A glutamate on a helix is the most distinctive residue of this site on the DUF5615 domain-containing protein from an Acidimicrobiales bacterium, lying among small nonpolar side chains. The binder is an antibody Fv, numbered sequentially along each chain. All structures and binding outcomes here come from prediction, not measurement.

Target: MRLLIDEMHSPRVAEALRADGWDAVALAEDGTLRGSPDARLLAVAVEAGRTMVTEDNGDFLRLAHLSRSEGNAHCGIIITASTRFYRGSVAYPNNLIEALRRFLAAPPVDGDTWVWWLS

Starting design: VH: EVQLVESGGGVVQPGRSLRLSCAASEFTINDFTMHWVRQAPGKGLEWVALIVRGRNFKYYADSVKGRFTISRDNSKNTLYLQMNSLRAEDTAVYYCARLRGRELLGFGEIEVWGQGTTVTVSS VL: EIVMTQSPAFMSATPGDKVNISCKASQDIKRQLNWYQQKPGEAAIFIIQEASKLQPGISPRFSGSGYGTDFTLTINNIESEDAAYYFCLQTFDLPLTFGGGTKVEIK

Modelled complex:
Amino acid sequence: MRLLIDEMHSPRVAEALRADGWDAVALAEDGTLRGSPDARLLAVAVEAGRTMVTEDNGDFLRLAHLSRSEGNAHCGIIITASTRFYRGSVAYPNNLIEALRRFLAAPPVDGDTWVWWLS
Amino acid sequence: EVQLVESGGGVVQPGRSLRLSCAASEFTINDFTMHWVRQAPGKGLEWVALIVRGRNFKYYADSVKGRFTISRDNSKNTLYLQMNSLRAEDTAVYYCARLRGRELLGFGEIEVWGQGTTVTVSS
Amino acid sequence: EIVMTQSPAFMSATPGDKVNISCKASQDIKRQLNWYQQKPGEAAIFIIQEASKLQPGISPRFSGSGYGTDFTLTINNIESEDAAYYFCLQTFDLPLTFGGGTKVEIK
Repeated sequence: MRLLIDEMHSPRVAEALRADGWDAVALAEDGTLRGSPDARLLAVAVEAGRTMVTEDNGDFLRLAHLSRSEGNAHCGIIITASTRFYRGSVAYPNNLIEALRRFLAAPPVDGDTWVWWLS
Repeated sequence: EVQLVESGGGVVQPGRSLRLSCAASEFTINDFTMHWVRQAPGKGLEWVALIVRGRNFKYYADSVKGRFTISRDNSKNTLYLQMNSLRAEDTAVYYCARLRGRELLGFGEIEVWGQGTTVTVSS
Repeated sequence: EIVMTQSPAFMSATPGDKVNISCKASQDIKRQLNWYQQKPGEAAIFIIQEASKLQPGISPRFSGSGYGTDFTLTINNIESEDAAYYFCLQTFDLPLTFGGGTKVEIK
């Protein structure tokens, strides 16, 4: 599973996952795509074959609904609830990194076009 | 050499349908995101639709959404544009286009273009 | 959708001139703007990527600049072979949108 981590998350998340041997890229590391509209970023993620990792306060949930209604497949969306992975917490980003490690080691999803709330 | 050849254009009445074909040579069409672009007489280019490489992900211009369908047949290495409920404003030369090779985090750039096929919608 | 306004629609130039072609976006598109050259009866040629990146095989007489909403294609020391239609394309958001085009003729 290959990840694309949305720009609001610390670039240390992708760095840690890559150190484990996972294919993860952060938008915060890419000056070309930073600030792009979420519809554009979903299309980029699909074109790159990447699962999107994003917060619940963006447009991606709305876009996921639109994709399903239009029959558009995507490579999966992982939602990181801002109340669970609060970026102002001292636990952040280590708590998110550990949750993503658990997810990647035993994904509770199969196929494409899924939306999963990270626990 | 890498080539795209469009066909299936013609003269049709409003409300009719046409299917355009784009035959790809020297590359596998499913490995690339493909586009349709059109140019009305005396006007600039208008992007029509895309289909993402290897995926069932499609996007359409508002002017054609609900009437046109982009698709591909990998066994024939061919891209299609199904055009239903044609209108006079759909009159144009239609081009298929390929993105430049794979990109890590972005749409590539439209790089390879066909020569076009003409659609005329008139009563 | 993002509207691209390209100007001028037509220009005539003398060999050796410096020519500027403008594209304006209706909103901030960062540097996500490409330039294309199309000669009559030919497929379009990709000349500038992301506002300023000259493509391989394209004459260094071509350059691009801009960020945000205002973009310029510059042709230095224009030659008769540069007579063509030039188009910008924004790739920042879907749907993708083109400028109206600029016809460049050489006297």

Each mutant is compared with the baseline, the best design up to that point.

Heavy-chain Thr33Val replaces a CDR-H1 residue that hydrogen-bonds to that glutamate, target Glu47. The mutant's predicted grip on the target loosens greatly, and no reliable pose emerges. Valine has threonine's shape without its hydroxyl, which suggests that the hydrogen bond matters.

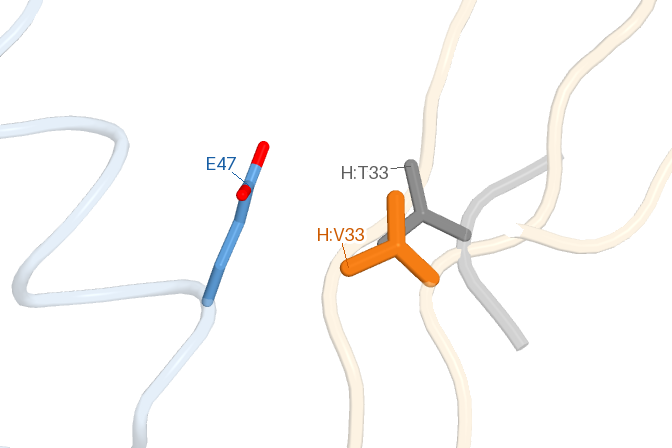
Heavy-chain Thr33Val beside target Glu47, with the old side chain gray, the new one orange and target residues blue. Throughout, dashed lines are the polar contacts of just the one model drawn; the text counts only contacts that most of the models share.

Heavy-chain Leu105Ile, in CDR-H3, comes with light-chain Asp93Asn, in CDR-L3. The leucine rests against target Leu4, Val25, Asp30 and Leu33, and the aspartate against target Pro37. This mutant is expected to bind less avidly than the baseline. Its pose is uncertain, so contacts cannot explain the decline, and either mutation could be responsible.

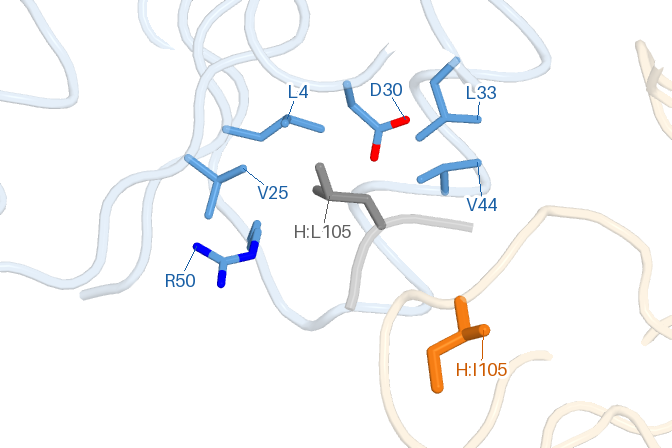
Heavy-chain Leu105Ile, overlaid on the earlier pose, near target Leu4, Val25, Asp30 and Leu33.

Heavy-chain Val52Tyr changes a CDR-H2 residue lying against target Val46 and Glu47. The predicted effect is much weaker binding. The model finds no dependable pose, perhaps because the ring is too large for a position so close to the helix.

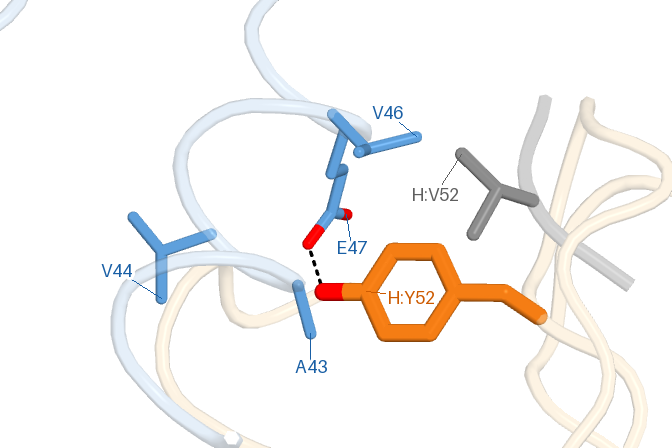
Heavy-chain Val52Tyr with target Ala43, Val44, Val46 and Glu47.

Light-chain Leu94Phe alters a CDR-L3 residue that only grazes target Ala43. The mutant is predicted to be better able to bind and becomes the baseline. The ring meets target Arg40 and Ala43, probably filling space that leucine leaves open. Elsewhere, heavy-chain Tyr59 gains a hydrogen bond to the target Ala39 backbone, and heavy-chain Glu103 forms salt bridges with target Arg2 and Arg50.

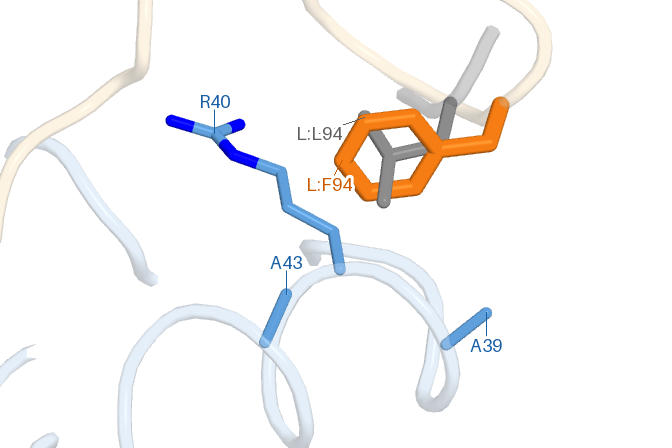
Light-chain Leu94Phe with target Ala39, Arg40 and Ala43.

Heavy-chain Leu99Glu and Gly108Ala both fall in CDR-H3, where the leucine brushes target Glu47 and the glycine makes no lasting contact. Following these mutations, the binder is predicted to bind far more tightly, and both are kept. Heavy-chain Glu99 sits near target Glu47, normally an unfavorable pairing, and Ala108 still has no steady partner. However, heavy-chain Arg102 now forms a salt bridge with target Glu47, and heavy-chain Phe107 reaches target Arg40, while the bonds just gained by heavy-chain Tyr59 and Glu103 disappear. A reshaped loop may explain the gain, which cannot be assigned to either mutation.

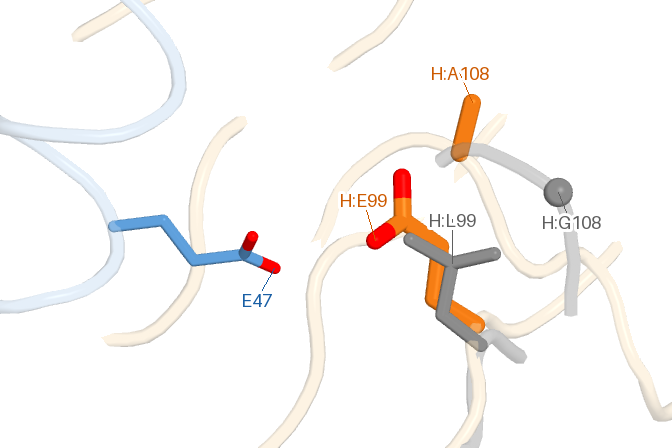
Heavy-chain Leu99Glu and Gly108Ala with target Glu47.

Heavy-chain Arg100Lys and Phe107Leu are combined with light-chain Leu96Phe. Of the old residues, only the phenylalanine has steady contacts, with target Arg40, Ala43 and Val44. The modelled grip neither tightens nor loosens appreciably, and the baseline stands. Heavy-chain Leu107 lies against target Thr32 and Leu33, light-chain Phe96 takes up target Arg40, and heavy-chain Lys100 remains unengaged. The exchanged contacts may roughly balance.

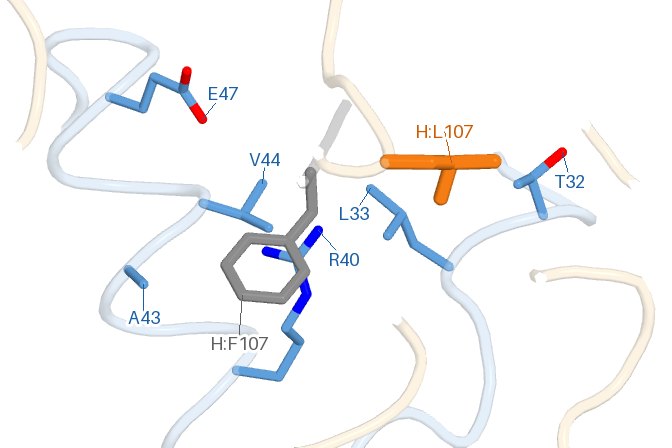
Heavy-chain Phe107Leu with target Thr32, Leu33, Arg40, Ala43, Val44 and Glu47.

Heavy-chain Lys58Leu and Phe107Glu accompany light-chain Phe92Tyr. The lysine's backbone bonds to target Asn72, heavy-chain Phe107 covers target Arg40, Ala43 and Val44, and light-chain Phe92 touches target Pro37. The mutant should, by prediction, bind far less avidly, and it is set aside. The backbone bond survives, and light-chain Tyr92 adds a hydrogen bond to the target Gly35 backbone. Heavy-chain Glu107 lies against target Thr32 and Leu33, where partly burying a charge may be costly, though that mutation is not tested alone.

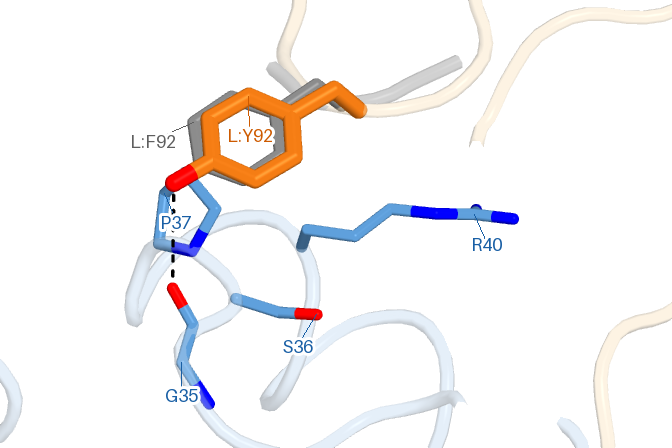
Light-chain Phe92Tyr with target Gly35, Ser36, Pro37 and Arg40.

Heavy-chain Arg102Pro and Phe107Tyr join light-chain Arg31Tyr. They replace the salt-bridge partner of target Glu47, the ring over target Arg40, Ala43 and Val44, and a CDR-L1 residue without steady contact. Binding is expected to be about as strong as before, so the baseline is unchanged. Heavy-chain Pro102 only skims target Glu47, and light-chain Tyr31 finds no partner. Heavy-chain Tyr107 meets target Thr32, Leu33 and Arg40 and hydrogen-bonds to Ser36, possibly offsetting the lost salt bridge.

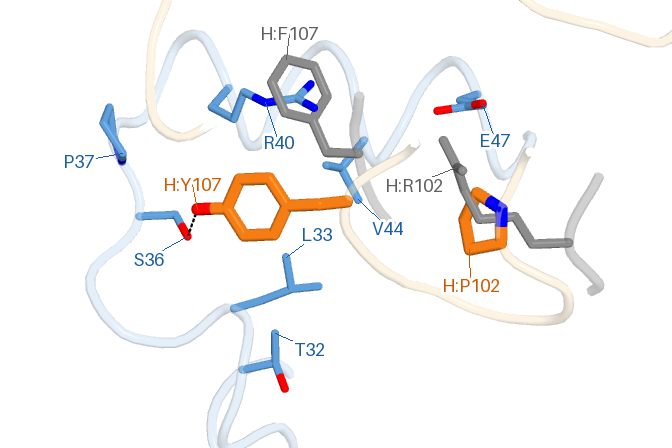
Heavy-chain Phe107Tyr and Arg102Pro with target Thr32, Ser36, Arg40 and Glu47.

Heavy-chain Arg102Ser is tried with heavy-chain Phe107Leu and light-chain Leu96Phe, again removing the salt bridge to target Glu47, the ring on the helix and an unengaged leucine. The model leaves this mutant better able to bind, and all three mutations are kept. Heavy-chain Leu107 and light-chain Phe96 settle as before, light-chain Gln32 gains a hydrogen bond to target Ser36, and heavy-chain Ser102 has no steady contact. The earlier, neutral version carried heavy-chain Arg100Lys instead of Arg102Ser, so the serine may help, and the salt bridge appears dispensable.

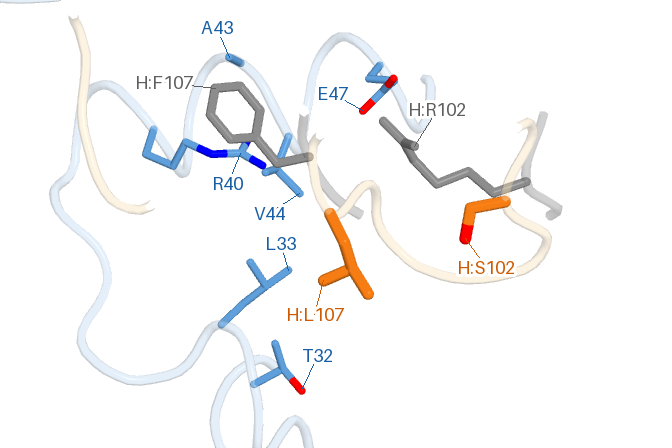
Heavy-chain Phe107Leu and Arg102Ser with target Thr32, Leu33, Arg40 and Glu47.

Heavy-chain Arg53Lys and Arg100Lys each preserve a positive charge. The first arginine, in CDR-H2, rests on target Glu47 and bonds to its backbone, while the second has no stable contact. With both mutations, the binder is expected to bind more tightly and becomes the baseline. Heavy-chain Lys53 keeps the packing without the bond, Lys100 stays free, and heavy-chain Leu104 now reaches target Val25. That added nonpolar contact may contribute, but the cause is unclear.

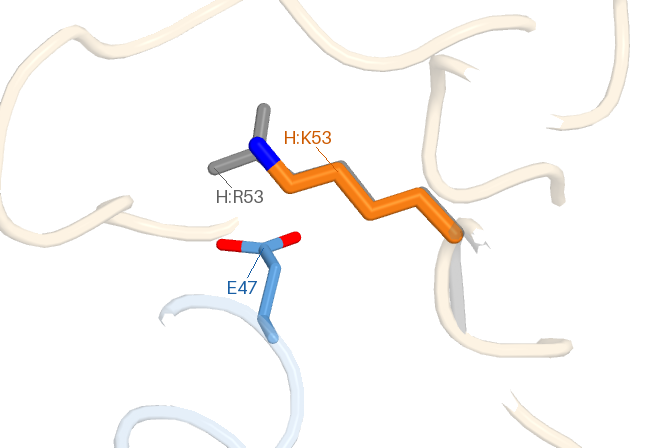
Heavy-chain Arg53Lys with target Glu47.

Heavy-chain Leu105Ile is paired with the light-chain reversion Phe94Leu. The leucine contacts target Leu4, Leu33 and Val44, and the phenylalanine covers target Ala39, Arg40 and Ala43. The computed grip loosens sharply, and neither mutation is kept. Heavy-chain Ile105 misses target Leu4, light-chain Leu94 scarcely reaches the helix, and heavy-chain Leu104 and Leu107 lose their packing. The reversion undoes an established predicted gain, and isoleucine's earlier branching may add to the loss.

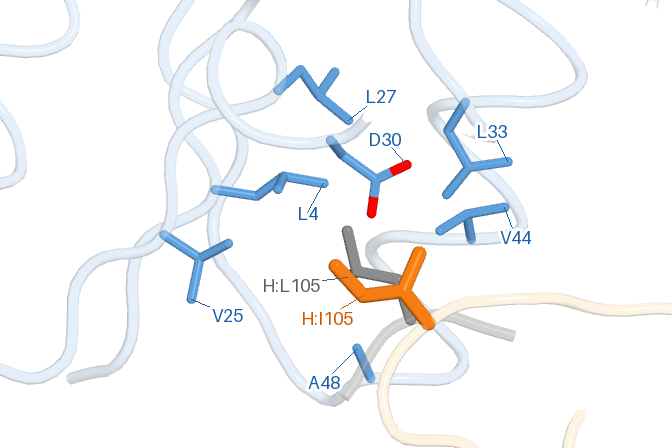
Heavy-chain Leu105Ile with target Leu4, Leu33 and Val44.

Heavy-chain Leu104Tyr and Gly106Leu come with light-chain Arg31Phe. The leucine touches target Val25, the glycine lightly borders target Leu33, Arg40, Val44 and Glu47, and the arginine now hydrogen-bonds to target Thr32. The mutant is predicted to bind much less avidly and is dropped. Heavy-chain Tyr104 bonds to target Asp30, Leu106 only grazes target Glu47, and light-chain Phe31 meets target Gly31 and Thr32 without the hydrogen bond. Heavy-chain Leu107 shifts from target Thr32 and Leu33 to Arg40, suggesting that added bulk displaces the loop.

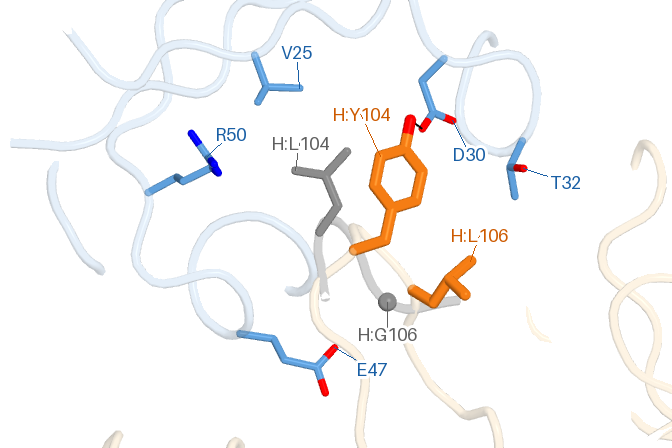
Heavy-chain Leu104Tyr and Gly106Leu with target Val25, Asp30 and Glu47.

Heavy-chain Leu105Val and light-chain Phe96Glu replace the leucine against target Leu4, Leu33 and Val44 and the ring against target Arg40. The computed effect is far weaker binding, and the baseline stays. Heavy-chain Val105 retains only target Leu33, and light-chain Gln32 and Glu50 lose contacts with target Thr32. Light-chain Glu96 forms a salt bridge with target Arg40, which apparently cannot make up for the lost packing.

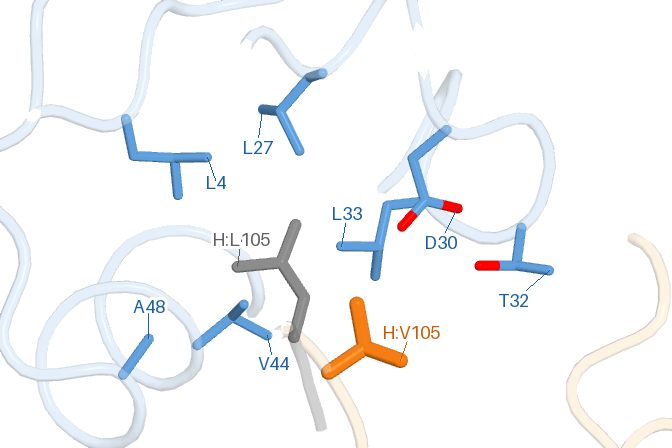
Heavy-chain Leu105Val with target Leu4, Leu33 and Val44.

Heavy-chain Arg55Leu and light-chain Phe96Tyr alter residues resting on target Val46 and Arg40, respectively. This mutant is predicted to be much less able to bind and is not kept. Heavy-chain Leu55 extends its contacts to target Ala73, His74 and Cys75, and light-chain Tyr96 adds a hydrogen bond to target Arg40. Yet heavy-chain Leu104 leaves target Val25, and light-chain Gln32 no longer packs against target Thr32. The local gains may disturb the wider fit, though the contacts do not fully explain so large a drop.

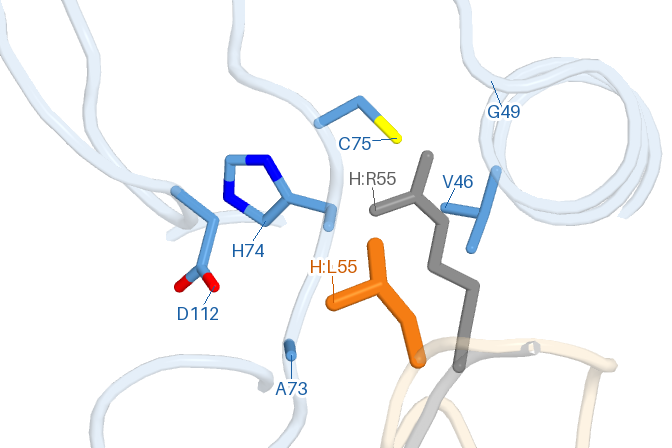
Heavy-chain Arg55Leu with target Val46, Ala73, His74 and Cys75.

The best design overall carries heavy-chain Arg53Lys, Leu99Glu, Arg100Lys, Arg102Ser, Phe107Leu and Gly108Ala, with light-chain Leu94Phe and Leu96Phe. Its modelled interface is confident, and it is predicted to bind far better than the starting design.

Final design: VH: EVQLVESGGGVVQPGRSLRLSCAASEFTINDFTMHWVRQAPGKGLEWVALIVKGRNFKYYADSVKGRFTISRDNSKNTLYLQMNSLRAEDTAVYYCAREKGSELLGLAEIEVWGQGTTVTVSS VL: EIVMTQSPAFMSATPGDKVNISCKASQDIKRQLNWYQQKPGEAAIFIIQEASKLQPGISPRFSGSGYGTDFTLTINNIESEDAAYYFCLQTFDFPFTFGGGTKVEIK

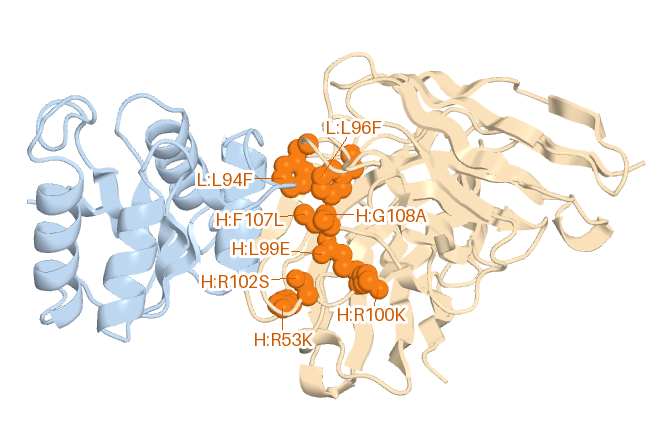
The final complex, with the target pale blue, the binder pale orange and side chains that differ from the start as orange spheres.

The predictions favor a binder that offers target Glu47 a hydroxyl from heavy-chain Thr33, keeps a compact valine at heavy-chain 52, and covers target Ala39, Arg40 and Ala43 with phenylalanine at light-chain 94. Single mutations support each of these choices. Combined mutants also favor leucines at heavy-chain 104, 105 and 107 against target Leu4, Val25, Thr32, Leu33 and Val44, phenylalanine at light-chain 96 against target Arg40, and preserved light-chain hydrogen bonds to target Thr32. With individual effects less certain, the predictions argue against beta-branched residues at heavy-chain 105, extra bulk at heavy-chain 104 and 106, a negative charge at heavy-chain 107, and polar groups at light-chain 96. New salt bridges and hydrogen bonds appear to be poor substitutes for close nonpolar packing on this target.